Scientist: The target is the putative ribosomal protein YlxQ from Clostridia: MNDVYNLLGLAYRAGKVAWGYQAVMAALKRRKVFLLLMAGDSSPRLKRKLLTTCREYAIEGIVYGDKVTMGAALGKPPCAVVGVTDANLARLIRQHVREVGA

The starting binder is a nanobody: QVQLQESGGGLVQPGGSLRLSCAASGFTFSDALMSWVRQAPGEGREWVSDIFPDPSTKFYADSVKGRFTIARDNVKNTLYLLMDSLKSDDTAVYYCARWLREILPNGFIVKIHWGQGTQVTVSS

This is the structural model for those sequences.
């Protein structure tokens, strides 16, 4: 239904998503993350941390949707943050976030 | 429409100094979080420094603390990086970057607008 979460699910099945804090941080340190995606119902503190993290690693980020829906897209419990580790899939997800708002 | 044009790069000896500039247009410069980011040959991009709309709020990567100074001139819409005590490890293309939060109906996007880059080479 939602192209953003469909693409995220495809990326996850392709092994191109880091999910959970430890996996995301490990992928960031290896410079393998091209997009951070954070659930919109995350706390203001976490959203500020997203901005700081994006600056530190020179990557783009998206705050979108909610934890339950994001977790469901991956077949996981509610999830606050994931990292997309493929440049082309990250680009497609960014494009489709704008289209959902139309 | 957003344009960032870096200048001031060049070849210098170790211990030397350079001043990089980034001319900005197409956005309200004084409201923007600005950064310098560098990329060494064959490597990923490495964050160097941030400066907030409040110019006294600045941050540096550990690798450049005490040697580099970031500054901005909100009248001339120009971002600067003063680099002192340069080392061979500082050799890279240096990019000016503008951070943008684009508001969506139920979220936002954190975007980066990149400049063209300016080459800094530190070599004896």
């Amino acid at each position: 239904m939602n192209d953003v979460y469909n693409l995220l699910g495809l990326a996850y099945r392709a092994g191109k998503v880091a999910w959970g804090y430890q996996a995301v941080m490990a992928a960031l340190k290896r410079r393998k993350v091209f997009l951070l995606l954070m659930a919109g119902d995350s706390s203001p503190r976490l959203k500020r941390k997203l901005l700081t993290t994006c600056r530190e690693y020179a990557i783009e980020g998206i705050v979108y949707g909610d934890k339950v829906t994001m977790g469901a897209a991956l077949g996981k419990p509610p999830c606050a943050v994931v990292g997309v580790t493929d440049a082309n899939l990250a680009r497609l997800i960014r494009q489709h976030v704008r289209e959902v708002g139309a | 429409q957003v344009q960032l044009q870096e200048s001031g790069g060049g070849l210098v000896q170790p211990g030397g100094s350079l001043r990089l500039s980034c001319a900005a247009s197409g956005f309200t410069f004084s409201d923007a979080l600005m950064s310098w980011v560098r990329q060494a040959p064959g490597e990923g991009r490495e964050w160097v420094s941030d400066i907030f709309p409040d110019p006294s709020t600045k941050f540096y990567a550990d690798s450049v603390k005490g040697r580099f100074t970031i500054a901005r001139d909100n009248v001339k819409n120009t971002l600067y990086l003063l680099m002192d005590s340069l080392k061979s490890d500082d050799t890279a293309v240096y990019y000016c970057a503008r951070w943008l939060r684009e508001i969506l109906p139920n979220g936002f996007i954190v975007k980066i607008h990149w400049g063209q880059g300016t080459q800094v080479t530190v070599s004896s």

Where do they meet?

Colleague: Mainly along the target's E60 to Y64 strand and the helices bearing R55 and R98, with the nanobody's CDR3 loop supplying most contacts. Numbering is sequential along each chain. All structures and binding changes here are computed rather than measured. Each variant is compared with the reference, the best design so far.

Scientist: Is the nanobody's R101Q variant worth pursuing for binding?

Colleague: No, it is predicted to bind worse. R101 in CDR3 only grazes target L51, and the variant has no reliable placement, so the contacts don't explain the loss. The start remains the reference.

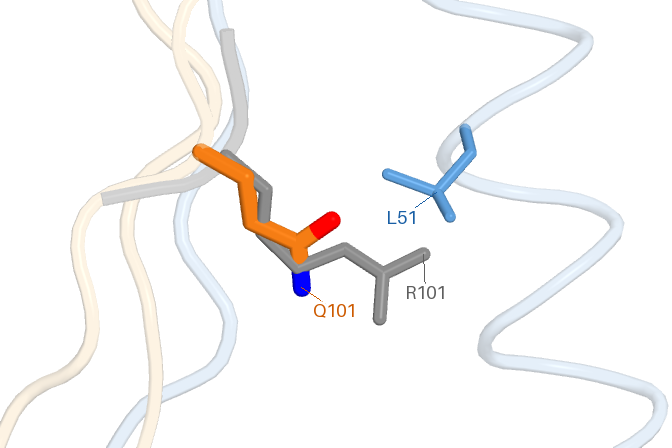
R101Q beside target L51, with the old side chain gray, the new one orange and target residues blue. The close-ups each come from a single predicted structure, whose polar contacts are dashed; the description keeps to bonds found in a majority of the models.

Scientist: Estimate whether R101Q+K111S improves, impairs or maintains binding.

Colleague: It likely improves binding, and becomes the reference. Binder K111 puts a positive charge near target R98, whereas S111 hydrogen-bonds to that arginine. Q101 makes no lasting contact. Since R101Q alone does worse, the gain points to K111S, probably through relief of charge repulsion.

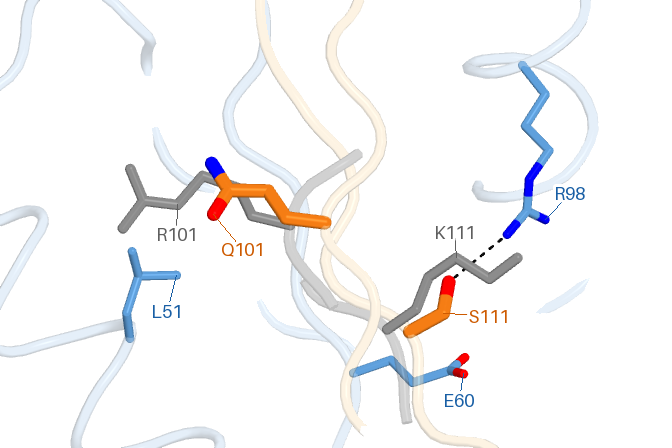
R101Q+K111S with target L51, E60 and R98.

Scientist: Would the nanobody bind better or worse after S111T?

Colleague: Neither, predicted binding is similar. Threonine keeps a hydroxyl and the hydrogen bond to target R98, and its extra methyl seems to add little. S111 stays.

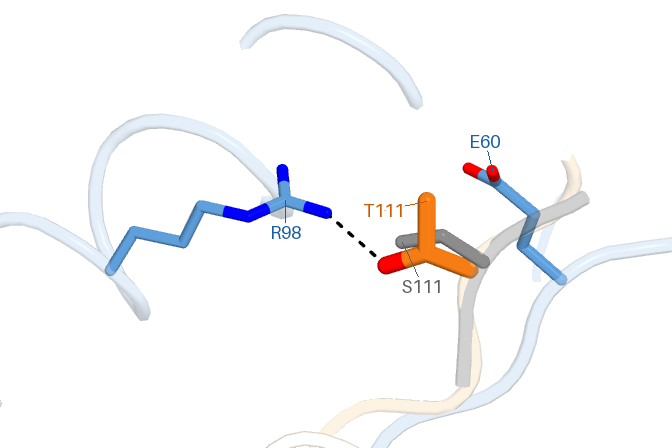
S111T with target E60 and R98.

Scientist: Is W99E+S111Y likely to gain or lose affinity?

Colleague: It is expected to lose a great deal. In the reference, binder W99 rests against target C54, R55 and A58, while S111 bonds to target R98. The variant cannot be placed confidently. Glutamate removes a broad aromatic surface and tyrosine adds bulk, so either could be responsible.

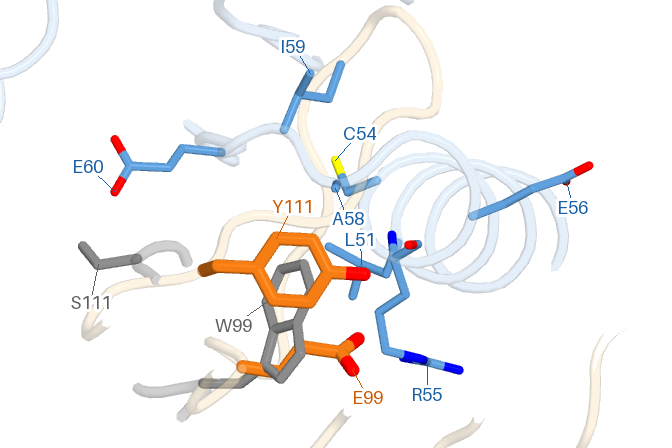
W99E+S111Y overlaid on the reference pose, with target C54, R55, A58 and E60.

Scientist: Does W99E+V110N favour binding or disfavour it?

Colleague: It strongly disfavours predicted binding. Binder V110 lies against target L51 and G61 and pairs with the G61 backbone. No dependable complex emerges for the variant. Both replacements put polar groups where nonpolar surfaces meet, a plausible cost, though their shares are unknown.

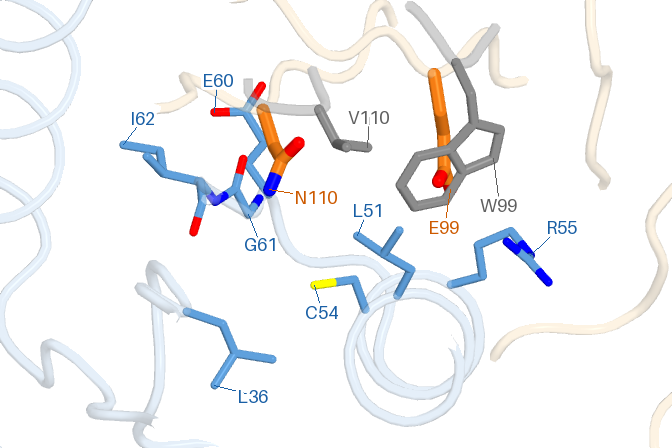
W99E+V110N overlaid on the reference pose, with target L51, C54, R55 and G61.

Scientist: Is L33P+V110G worth pursuing?

Colleague: No, its computed binding is far worse. L33 in CDR1 normally leans on target R55, but the variant's contacts are uncertain. Proline could distort the backbone, while glycine removes the side chain facing target L51 and may loosen the paired strand.

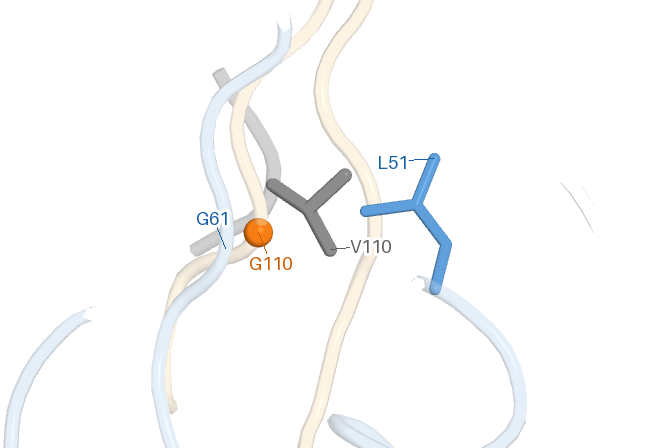
V110G with target L51 and G61.

Scientist: What is your estimate for I109S?

Colleague: It is predicted to impair binding severely. Binder I109 nestles among target I62, V97 and R98, bridging strand and helix. With serine, no convincing bound arrangement appears. This single replacement suggests that a small polar side chain cannot stand in for that hydrophobic bulk.

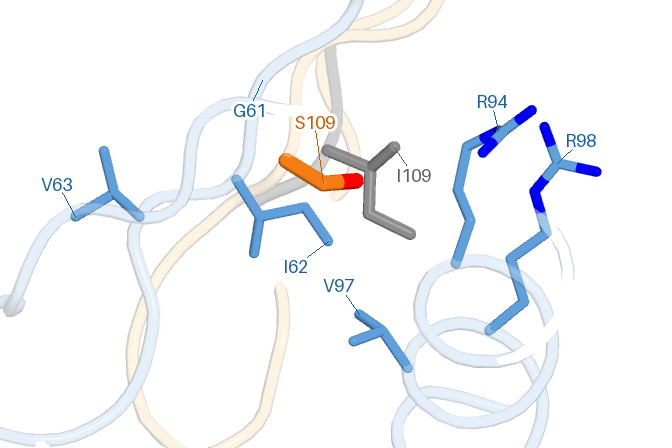
I109S with target I62, R94, V97 and R98.

Scientist: Would binding be better or worse after N106M+S111Y?

Colleague: Far worse, the model suggests. The reference has binder N106 against target Y64 and S111 bonded to target R98; the variant's position is unresolved. Both small polar residues become larger and more hydrophobic, and this pair cannot separate their effects.

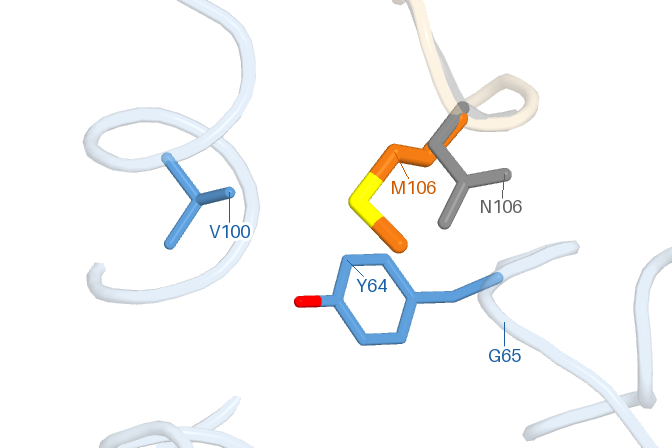
N106M with target Y64, G65 and V100.

Scientist: Assess whether D50I+N106S gains or loses affinity.

Colleague: A large loss is predicted. D50 in CDR2 forms a salt bridge with target R55, which isoleucine cannot make, and serine at 106 may offer target Y64 less surface. Without a trustworthy structure for the variant, both explanations remain tentative.

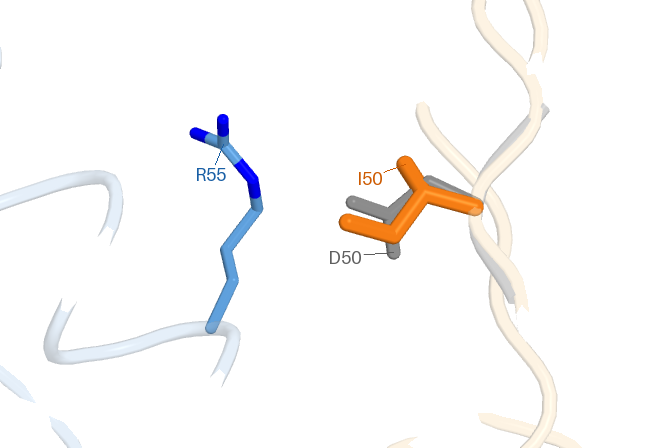
D50I overlaid on the reference pose, with target R55.

Scientist: Does S111Y alone favour binding or disfavour it?

Colleague: It heavily disfavours modelled binding. Serine and threonine both hydrogen-bond to target R98, but tyrosine yields no reliable complex despite its hydroxyl. Its rigid ring probably fits poorly here. This replacement could be enough to account for both earlier pairs containing it, so N106M remains unjudged.

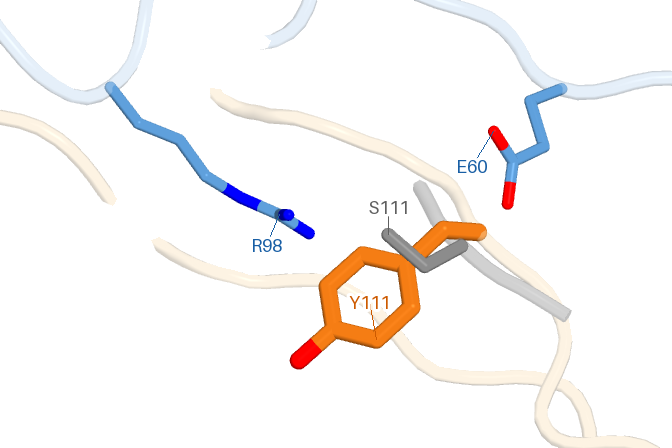
S111Y with target E60 and R98.

Scientist: Is E102D+F108E worth pursuing?

Colleague: No, it is expected to bind far worse. Binder E102 forms a salt bridge with target R98, while F108 touches target L51 and V63 and pairs with the V63 backbone. The new contacts are unclear. Aspartate keeps the charge but may fall short, and glutamate would bring charge to a hydrophobic patch.

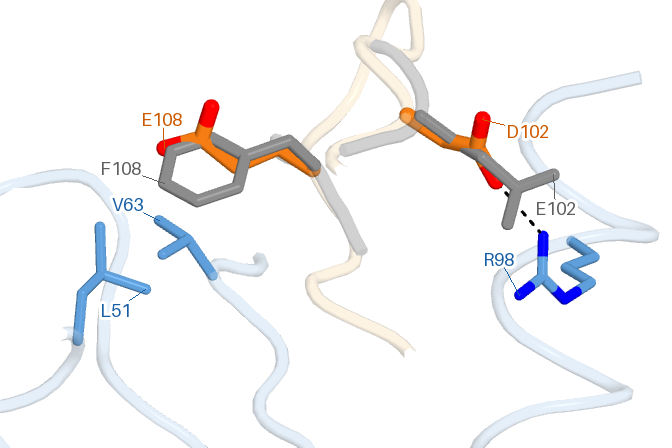
E102D+F108E with target L51, V63 and R98.

Scientist: Estimate the effect of V110I on binding.

Colleague: An improvement is predicted, so it joins R101Q+K111S in the reference. Isoleucine preserves valine's contacts with target L51 and G61, including the backbone hydrogen bond, and also reaches target L50. The extra carbon probably fills hydrophobic space while retaining the branched shape that suits a strand.

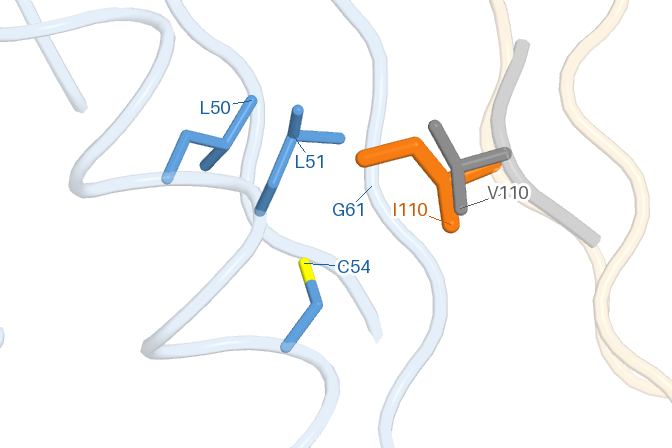
V110I with target L50, L51, C54 and G61.

Scientist: Would it bind better or worse after E102I+I112R?

Colleague: Much worse, by prediction. Binder I112 lies across target A58, I59 and E60, with a backbone hydrogen bond to E60. The variant has no credible placement. Arginine may suit that close packing poorly despite the nearby acid, but E102I also removes the charge that pairs with target R98.

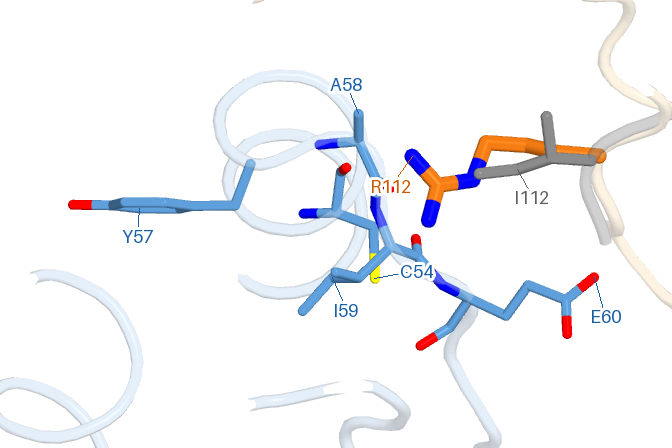
I112R overlaid on the reference pose, with target A58, I59 and E60.

Scientist: Is L104Y+I112H likely to gain or lose affinity?

Colleague: Predicted affinity falls sharply. Binder L104 only brushes target V97 and G101, and where the variant sits is uncertain. Tyrosine might crowd that edge, or the polar histidine ring might fit poorly against target A58 and I59.

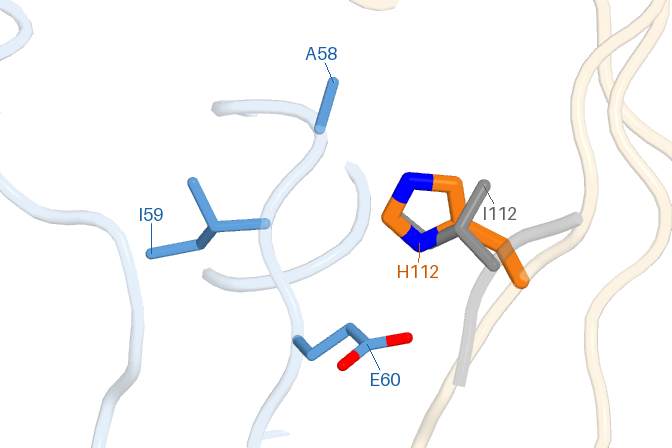
I112H with target A58, I59 and E60.

Scientist: Does G107A+F108I favour binding or disfavour it?

Colleague: It favours computed binding, and both replacements enter the reference. Binder I108 keeps the packing and backbone bond with target V63. G107 skims only V63, whereas A107 also lightly meets target Y64, V97 and G101.

Nearby, binder L104 gains packing against target G101, P105 against target A102, and N106 makes a backbone hydrogen bond with target G101. In exchange, I109 loses target I62 and S111 loses its bond to target R98. The loop seems to settle differently against the target's C-terminal end, though neither replacement can take sole credit.

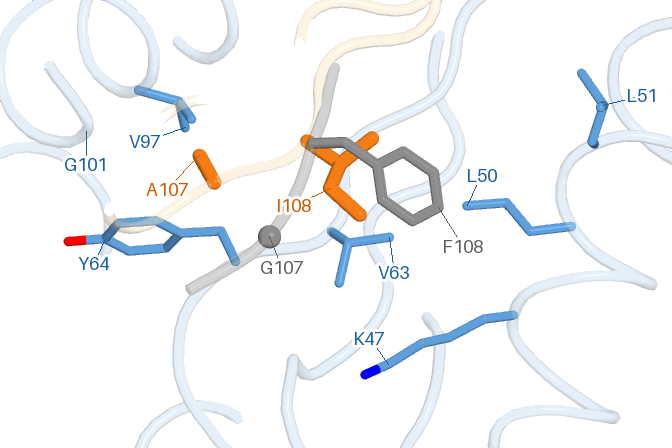
G107A+F108I with target L51, V63, Y64, V97 and G101.

Scientist: Is D50S+N106K worth pursuing?

Colleague: No, weaker binding is predicted, so the reference stands. Binder K106 retains asparagine's packing and backbone bond with target G101. However, S50 loses the salt bridge to target R55 without gaining a stable contact, and I110 no longer reaches target L50. The missing bridge is a plausible cause, but D50S is not isolated.

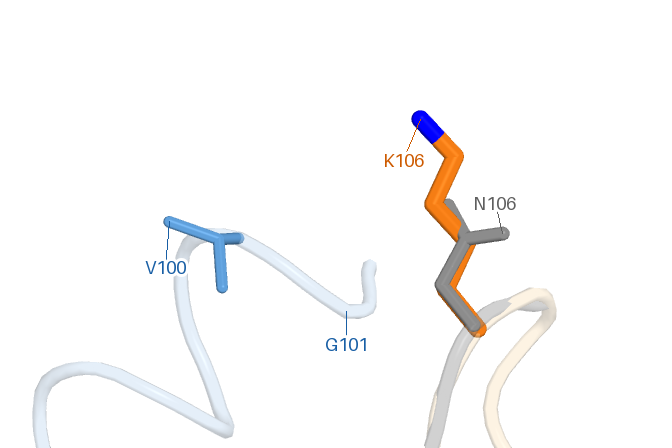
N106K with target V100 and G101.

Scientist: Which design is best overall?

Colleague: The one carrying R101Q+G107A+F108I+V110I+K111S. Its interface is confidently modelled, and its predicted binding is far better than the start's: QVQLQESGGGLVQPGGSLRLSCAASGFTFSDALMSWVRQAPGEGREWVSDIFPDPSTKFYADSVKGRFTIARDNVKNTLYLLMDSLKSDDTAVYYCARWLQEILPNAIIISIHWGQGTQVTVSS

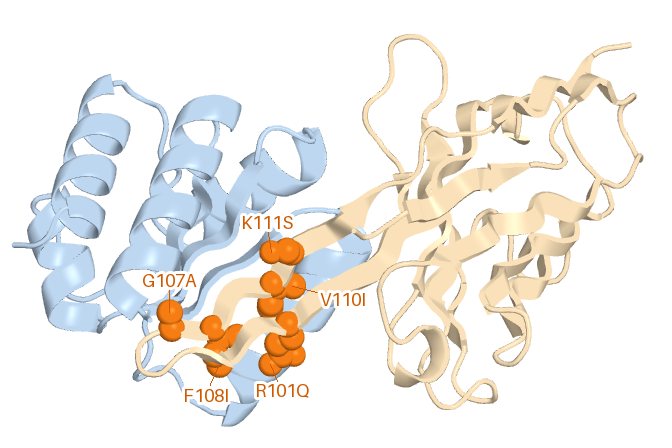
The whole final complex, with the target pale blue, the binder pale orange and side chains differing from the start as orange spheres.

Scientist: What does this target want from a binder?

Colleague: The predictions favour a CDR3 strand that hydrogen-bonds along target E60, G61 and V63 and carries hydrophobic side chains at binder positions 108, 109, 110 and 112, all isoleucine here. The evidence is clearest for bulk at 109 and isoleucine over valine at 110. Position 111 prefers small, neutral serine or threonine to lysine or tyrosine. The best design lacks its hydrogen bond, so size and charge probably matter more.

Around that strand, they favour keeping binder W99 and L33 against the target's R55 helix, and the acids D50 and E102 opposite target R55 and R98, although that support comes from paired replacements. They argue against positive charge or a large ring at 111, and against shrinking the hydrophobic contacts to tiny side chains or making them polar.